# Design review: a minibinder against a Mut7-C RNAse domain

The target is a Mut7-C RNAse domain-containing protein from a Nitrospirota bacterium, possibly a single domain of the full protein.

Target sequence: MNRFIADTMLGRLSTWLRIIGYDTLYFKDIDDASLLRLAREEGRVILTRDTLLLKRREIEDYVFIKDNEPINQLKQVIAALSLKTGDNLFSRCTRCNEILISIEKKYIEDLVPEYVFQTNNTFTQCRICRRVYWKGTHFKRMEDRLKRLLDNPPYSPFSKGGMG

Starting binder, 70 residues: MKKKKISDEELIKLIEEFNYTLDFKIKEAKQFFIDIDNADEEEFIEYLEEELEEILKYYLKKLKELIENN

In silico complex, binder last:
């Protein structure tokens, strides 16, 4: 299973990768030496837009991110590494990168509005920051957006110059 | 003979919960569709229109129930 560390320019991409269930380290202020050390020690693929980072150290596993828009960056990483995107959506805390754990509905009644509580039956929670997650309409819209992103194939005879 | 009326306290509690839900859901939408996804304004507003309509339906149903239960 692919694990990632993103450079400081890729915070939104790291959030997206966590949303689709991938272990992704991101630190707003990390120096290049520390980033490279963590990547090597933990076997993480480096995500970066910084060509100087690549020149300073020999790294085996990286993806150079070309696009400025996070959703297009996500598409690039998914394609480059053939990532699975459907099975682990909302399985990981977007803030803490921890795997979310199931929590009984009775324990979250005071943590969400009554509307959310009454219209959803299953909840998960981050054990670090205590943020509660559920598969509401926002989940549905993000799931649909990912399907549209992936169903626009990168290879058609006319849109990409074709494989043929 | 007059129908039983909603108490001011019950109505105020319903209004407060409605306002809390609106605030929560609008902030949630901003987080996922503006802060994370960078969706355009039209897509964000379209999502909000649909979501707010469902929230309104929910609280109108709650109001009807409050009236019926007296």
């Amino acid at each position: 299973m692919n694990r990632f560390i993103a450079d400081t320019m890729l915070g939104r991409l790291s959030t997206w990768l966590r949303i689709i269930g991938y272990d992704t380290l991101y630190f707003k202020d990390i120096d290049d030496a520390s980033l490279l050390r963590l990547a090597r020690e933990e076997g993480r693929v480096i995500l970066t837009r910084d060509t100087l980072l690549l020149k300073r150290r020999e790294i085996e596993d990286y993806v150079f991110i070309k696009d400025n828009e996070p959703i297009n960056q996500l598409k690039q990483v998914i394609a480059a590494l053939s990532l699975k995107t459907g099975d682990n959506l909302f399985s990981r805390c977007t803030r803490c990168n921890e795997i979310l754990i199931s929590i009984e509905k009775k324990y979250i009644e005071d943590l969400v509005p009554e509307y959310v509580f009454q219209t959803n039956n299953t909840f998960t929670q981050c054990r670090i920051c205590r943020r509660v997650y559920w598969k509401g309409t926002h989940f549905k819209r993000m799931e649909d957006r990912l399907k549209r992103l992936l169903d626009n194939p990168p290879y058609s005879p006319f849109s990409k110059g074709g494989m043929g | 003979m007059k129908k039983k009326k909603i108490s001011d306290e019950e109505l105020i509690k319903l209004i407060e919960e409605f306002n809390y839900t609106l605030d929560f859901k609008i902030k949630e939408a901003k987080q996922f569709f503006i802060d994370i996804d960078n969706a355009d304004e039209e897509e964000f507003i379209e999502y909000l229109e649909e979501e707010l309509e469902e929230i309104l339906k929910y609280y109108l149903k709650k109001l009807k129930e409050l009236i019926e239960n007296n």

The site is mostly helical. One side comprises target residues D110 to Q118, with W134 nearby. The other includes the target's hydrophobic W16, I19, F90 and M142, alongside T137, H138 and the arginines R12, R131, R141 and R145. The binder meets this surface with two helices and their connecting loop.

All structures and binding effects described here are computed predictions rather than measurements. Each mutant is built on, and compared with, the best design so far, called the incumbent. Residues belong to the binder unless identified as the target's.

## The first helix and its neighbours

Mutant 1 combines E17D, F32M, D37G and N38D. E17 hydrogen-bonds to the target's E114 backbone, F32 rests against target F90, H138 and M142, D37 pairs with target R145, and N38 hydrogen-bonds to target E69. One would expect this mutant to bind more weakly than the starting design. D17 keeps its hydrogen bond, but M32 only grazes target M142 and G37 loses the salt bridge. Poorer packing at position 32 is a plausible contributor.

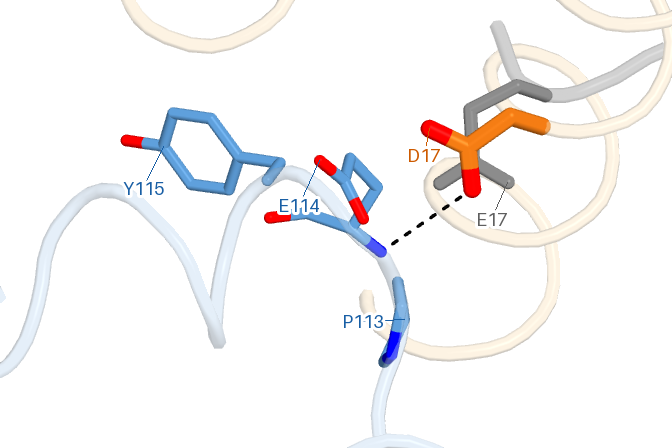
E17D beside target P113, E114 and Y115, with the old side chain gray, the new one orange and target residues blue. Each close-up shows one of several predicted models, with close polar atoms joined by dashes; the text goes by what most predictions agree on, which may be fewer bonds.

Mutant 2 carries E17Q and E28A, replacing glutamates that hydrogen-bond to the target's E114 backbone and H138, respectively. From what the model says, the pair likely diminishes binding. Q17 hardly reaches target E114, and A28 has no stable contact. The lost hydrogen bonds may outweigh any relief of charge repulsion at position 17.

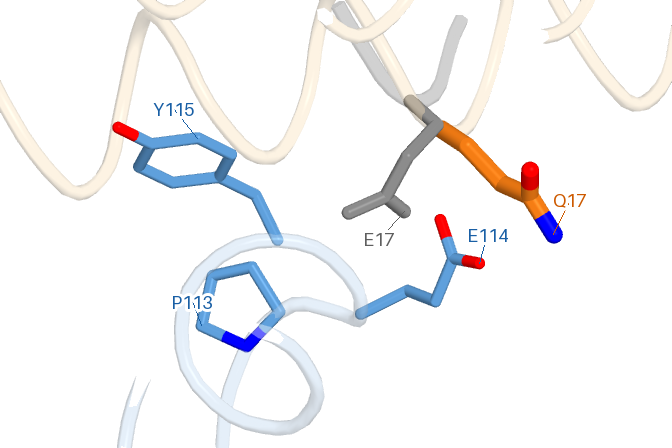
E17Q beside target P113, E114 and Y115.

Mutant 3 joins F32K, at the target's F90 and M142 patch, with Y58W, where tyrosine lies against target Y115 and Q118. The binder bearing both is predicted to engage the target far less tightly than the incumbent. No reliable bound arrangement emerges, though burying a lysine charge among hydrophobic residues would probably be costly.

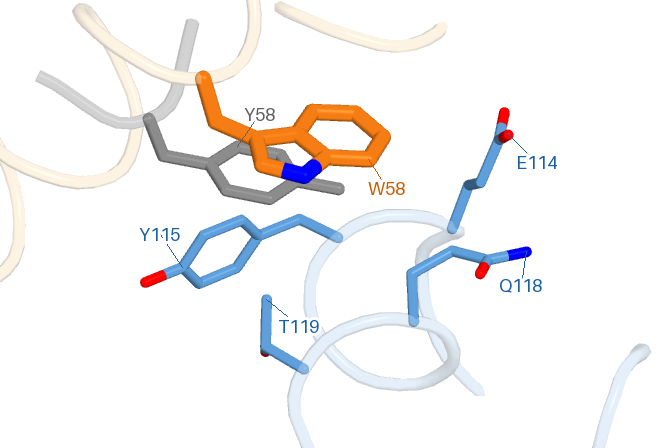
Y58W near target E114, Y115, Q118 and T119.

Mutant 4 makes E28H and I55T, where E28 contacts target H138 and I55 contacts target Y115. One would expect far weaker binding than the incumbent's. The binder's placement is uncertain, so contacts cannot explain the result.

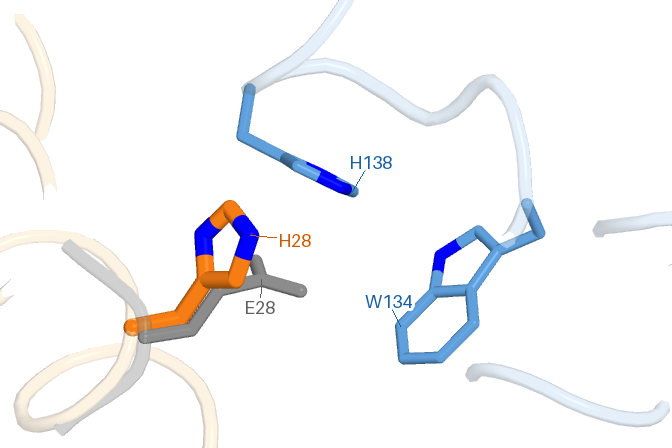
E28H near target W134 and H138, with the mutant laid onto the earlier design's pose.

## Around target P113 and W134

Mutant 5 introduces Y20W and E28N. Y20 touches target P113, while E28 hydrogen-bonds to target H138. According to the model, the pair likely enhances binding, and this mutant becomes the incumbent. W20 spreads across target L111, V112 and P113, and N28 settles against target W134. Elsewhere, F32 gains contact with target I19. The broader indole ring plausibly buries more surface, although neither mutation is tested alone.

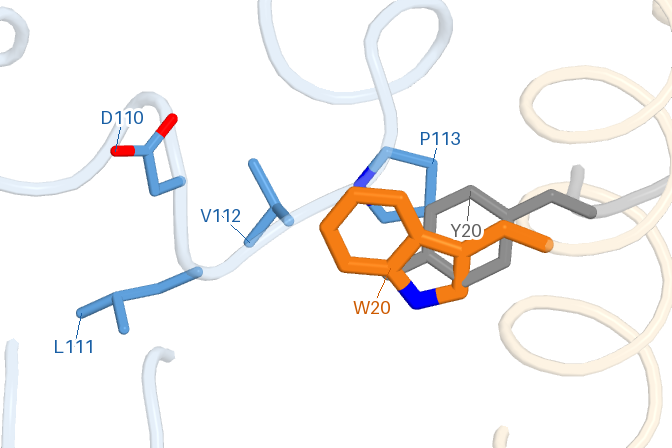
Y20W beside target D110, L111, V112 and P113.

Mutant 6 combines W20I, F24I, N38R and E51H. W20 and F24 together cover target L111 to P113, V116 and W134, while N38 and E51 hydrogen-bond to target E69 and T137, respectively. This binder is predicted to engage far less tightly than the incumbent. It has no dependable pose, perhaps because isoleucines cannot cover the surface that the rings do.

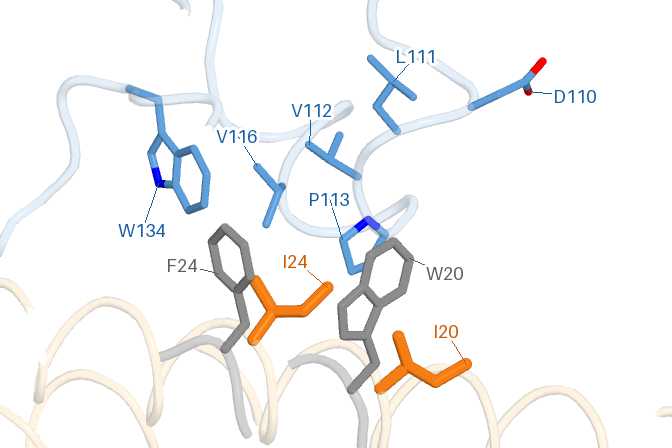
F24I and W20I near target L111, V112, P113, V116 and W134.

Mutant 7 carries E17D, F24W, F32W and E43Q. E17 meets target E114, F24 spans target V112, P113, V116 and W134, F32 occupies the patch around target F90, and E43 pairs with target R141. One would expect it to bind far more weakly than the incumbent. W24 loses target V112 and V116, W32 loses target F90, and Q43 has no lasting contact. The larger rings may fit these positions less closely.

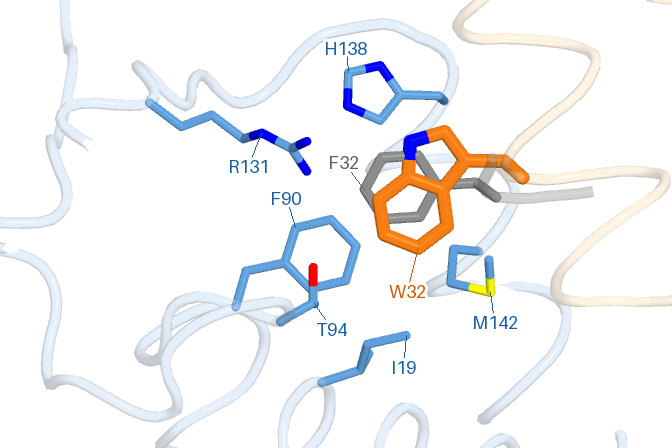
F32W among target I19, F90, H138 and M142.

## The arginine rim, the loop and the second helix

Mutant 8 makes Q31R, D37N, E43S and I55F. Q31 hydrogen-bonds to target R131, D37 and E43 form salt bridges with target R145 and R141, and I55 touches target Y115. From what the model says, the set likely diminishes binding greatly. No trustworthy complex results, but adding an arginine while removing acids seems ill suited to this positively charged surface.

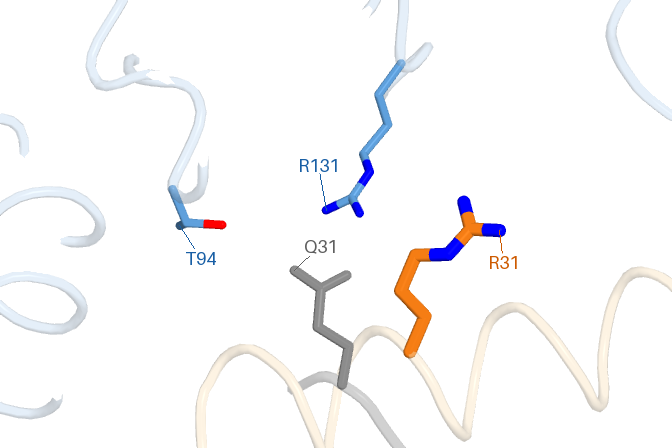
Q31R near target T94 and R131.

Mutant 9 pairs I36T with Y47E. I36 nestles against target T15, W16 and I19, while Y47 lies along target T137, H138 and R141, anchored by hydrogen bonds. The binder bearing both is predicted to engage far less tightly than the incumbent. T36 retains only target W16, and E47 forms a salt bridge with target R141 but loses its other partners. The new charge pair apparently cannot repay the lost packing.

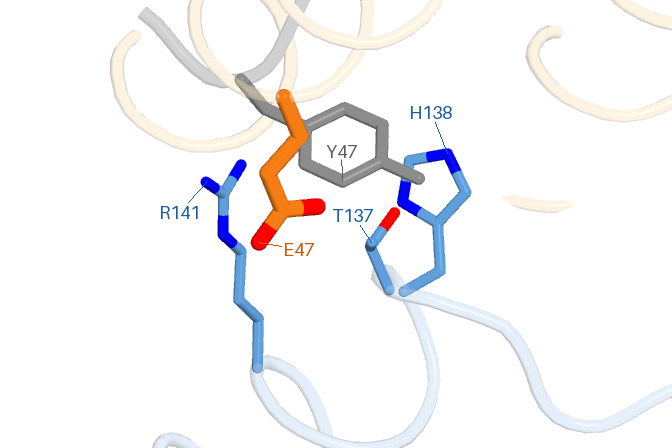
Y47E beside target T137, H138 and R141.

Mutant 10 combines E17Y, E43N, E54N and Y59F. E17 and Y59 hydrogen-bond to the target backbone at E114 and Y115, E43 pairs with target R141, and E54 brushes target Y115. One would expect much weaker binding than the incumbent's. With the pose unresolved, the loss of those polar contacts is only a possible cause.

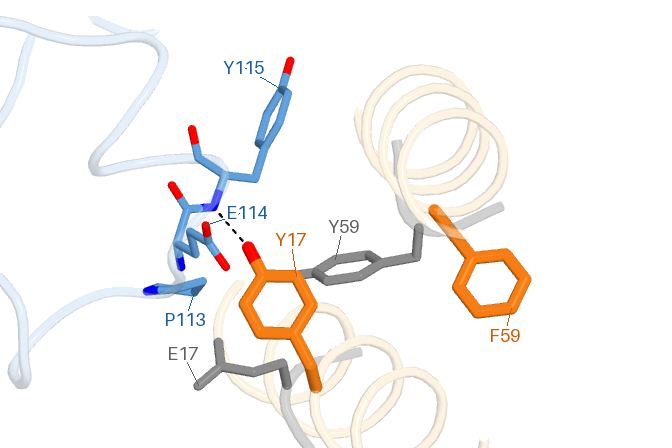
E17Y and Y59F near target P113, E114 and Y115.

Mutant 11 carries I36T and N38D, altering the isoleucine on target T15, W16 and I19 and the asparagine bonded to target E69. By the model's account, the pair likely reduces binding sharply. D38 gains a salt bridge with target R145, but T36 again loses target T15 and I19. That repeated loss suggests threonine is too small and polar here, though I36T never appears alone.

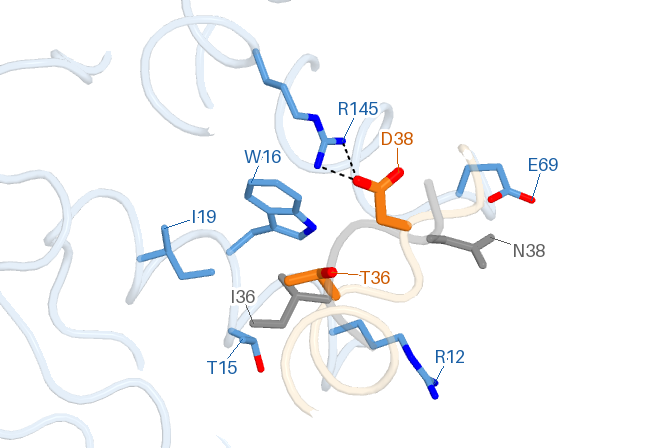
I36T and N38D near target T15, W16, I19, E69 and R145.

## From target Y115 across to T94 and R12

Mutant 12 makes T21I and F24D. T21 touches target P113 and Y115, and F24 sits against target V112, P113, V116 and W134. This binder is predicted to engage far less tightly than the incumbent. It cannot be placed reliably, plausibly because aspartate puts a charge where a ring covered nonpolar surface.

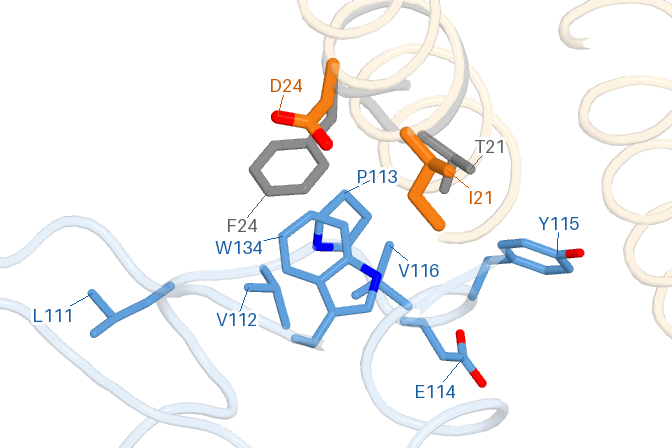
F24D and T21I near target P113, Y115, V116 and W134, with the mutant laid onto the earlier design's pose.

Mutant 13 introduces Q31Y, I34K, N38D and Y58F. Q31, N38 and Y58 hydrogen-bond to target R131, E69 and E114, respectively, while I34 skims target R12. One would expect tighter binding than the incumbent's, and all four mutations are carried forward. Y31 hydrogen-bonds to target T94 and lies against it and target R131, while F58 contacts target E114, Y115 and Q118. K34 stays peripheral, and D38 sits near the like charge of target E69. The rings seem the likeliest contributors, but their effects are not separated.

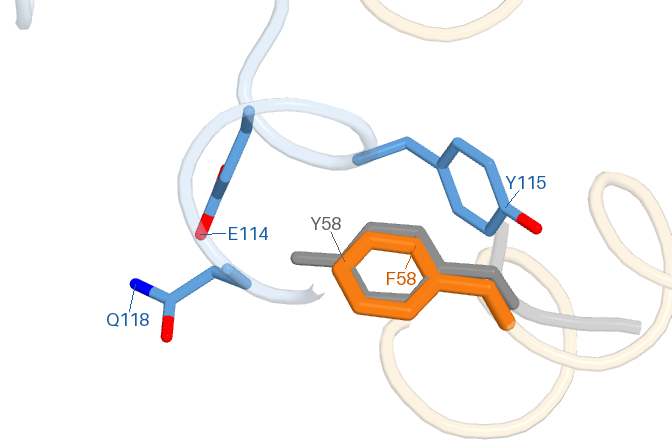
Y58F beside target E114, Y115 and Q118.

Mutant 14 carries E17D and D37G. E17 bonds to the target's E114 backbone while close to that residue's negative charge, and D37 touches target W16 and pairs with target R145. From what the model says, the pair likely enhances binding, making this the incumbent. D17 keeps the hydrogen bond without the close approach of like charges. G37 makes little contact, but neighbouring D38 now pairs with target R145. Reduced repulsion and a readjusted loop may both help. Both mutations also occur in mutant 1, suggesting that F32M or the different background accounts for that loss.

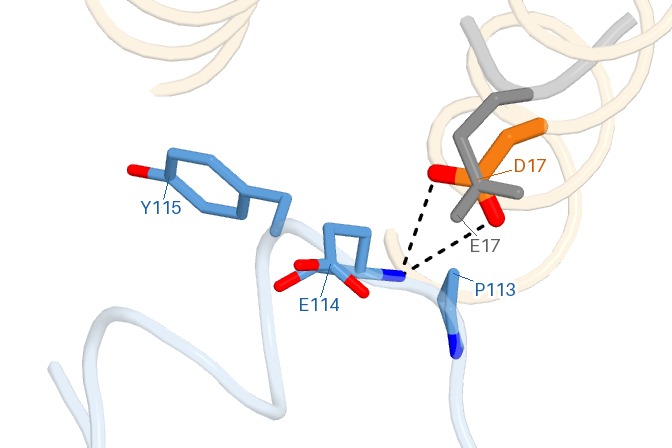
E17D next to target P113, E114 and Y115.

## The aromatic contacts along both helices

Mutant 15 combines D17H, W20L, F33Q and F58Y. D17 bonds to target E114, W20 covers target L111 to P113, F33 contacts target H138 and R141, and F58 meets target E114, Y115 and Q118. The resulting binder is predicted to engage far less tightly than the incumbent. Its pose is undetermined, though removing the rings at positions 20 and 33 could cost considerable packing.

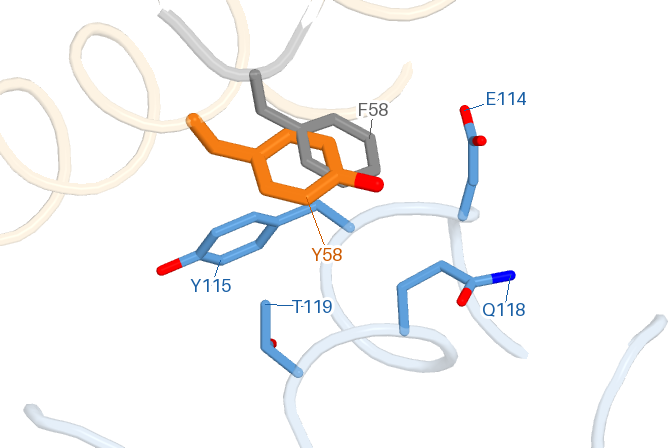
F58Y near target E114, Y115, Q118 and T119.

Mutant 16 makes D17N, F32W, E54L and Y59F. D17 holds the target's E114 backbone, F32 contacts target I19, F90, H138 and M142, and Y59 rests on target Y115, which E54 only brushes. One would expect weaker binding than the incumbent's. W32 keeps the old partners and adds target T94 and Y133, but N17 loses the hydrogen bond, F59 disengages and L54 remains marginal. Losses around target E114 and Y115 may outweigh anything the larger ring offers.

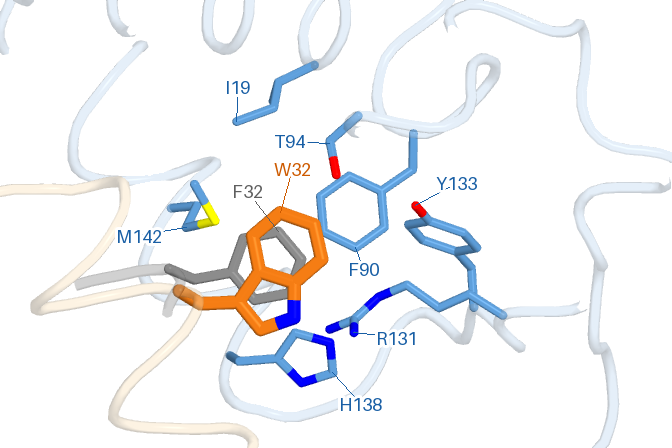
F32W among target I19, F90, T94, Y133, H138 and M142.

Mutant 17 pairs F32M, in that same hydrophobic patch, with A39I, at a loop position lacking stable target contact. According to the model, the pair likely diminishes binding greatly. I39 reaches target R145, but M32 retains only target H138, and F24 and N28 also lose contacts. As in mutant 1, flexible methionine appears a poor substitute for the flat ring, though A39I may contribute.

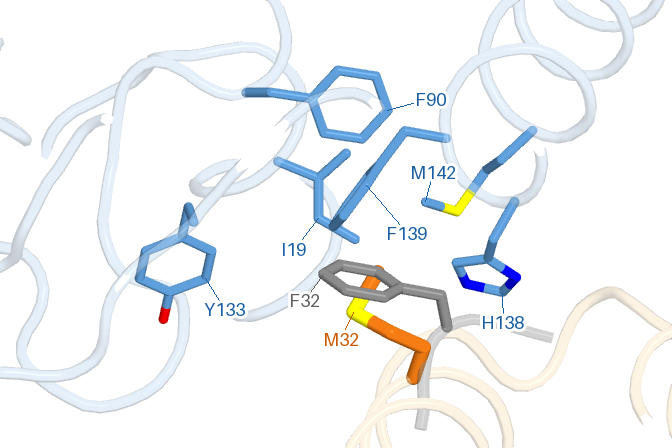
F32M among target I19, F90, H138 and M142.

Mutant 18 carries W20Y and Y31R, replacing the indole on target L111 to P113 and the tyrosine bonded to target T94. The binder bearing both is predicted to engage far less tightly than the incumbent. No credible pose is available. Less coverage at position 20 and repulsion from target R131 are possible causes, the latter consistent with mutant 8.

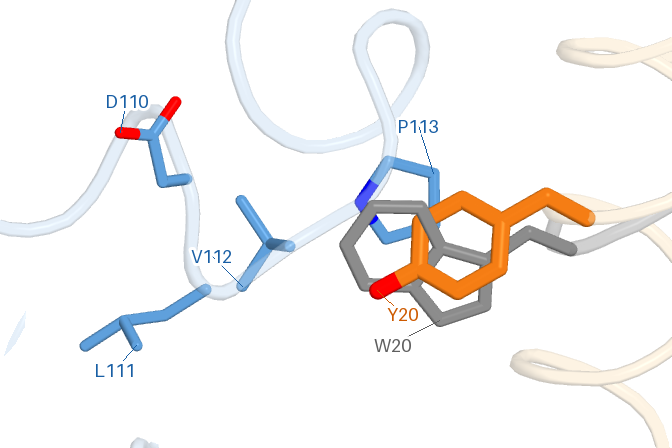
W20Y near target D110, L111, V112 and P113.

Mutant 19 combines E43Q, E50L, E51Q and F58W. E50 pairs with target R141, which E43 only grazes, E51 hydrogen-bonds to target T137, and F58 lies against target E114, Y115 and Q118. One would expect far weaker binding than the incumbent's. The complex is too uncertain to inspect, but lost attraction to target R141 or excess bulk at position 58 could be responsible.

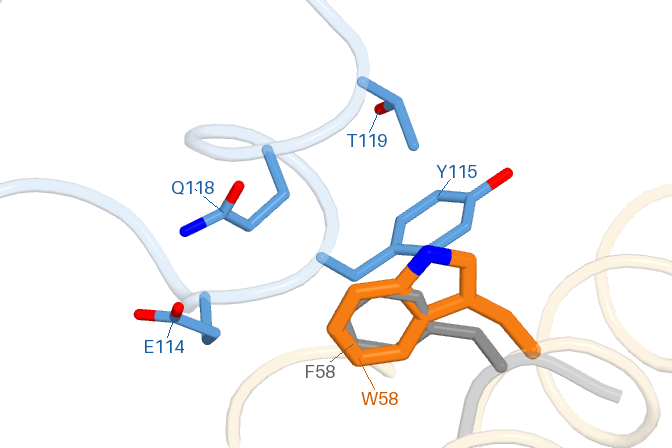
F58W near target E114, Y115, Q118 and T119.

## The interface as a whole

The best design is mutant 14, which has a confidently modelled interface and is predicted to bind far better than the start. It accumulates E17D, Y20W, E28N, Q31Y, I34K, D37G, N38D and Y58F.

Final sequence: MKKKKISDEELIKLIEDFNWTLDFKIKNAKYFFKDIGDADEEEFIEYLEEELEEILKFYLKKLKELIENN

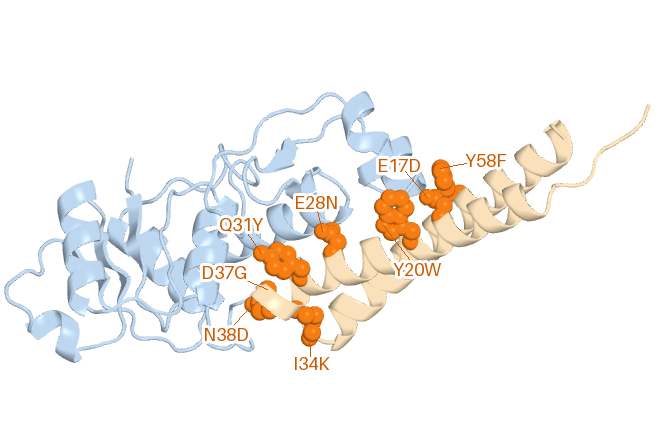
The final complex, with the target pale blue, the binder pale orange and side chains that differ from the start as orange spheres.

Because mutations always come in groups, preferences at single positions are inferences. The predictions favor a broad hydrophobic face: tryptophan at 20 over target L111 to P113, phenylalanine at 24 against target V116 and W134, phenylalanine at 32 against target F90 and M142, and isoleucine at 36 on target T15 and I19. F33 and Y47 cover target H138 and R141, while T21, I55, F58 and Y59 surround target Y115.

Around that face, they favor aspartate at 17 for the target's E114 backbone, asparagine at 28 beside target W134 and tyrosine at 31 for target T94. Acids at 38, 50 and 51 suit target R145, R141 and T137, respectively, and position 37 accepts glycine with D38 beside it.

The predictions argue against charges at 24 or 32, methionine at 32, threonine at 36, arginine at 31 and the removal of several acids facing the target's arginines. Ring size should match the position: tryptophan is favored at 20, but at 24, 32 or 58 it appears only in mutants predicted to bind more weakly.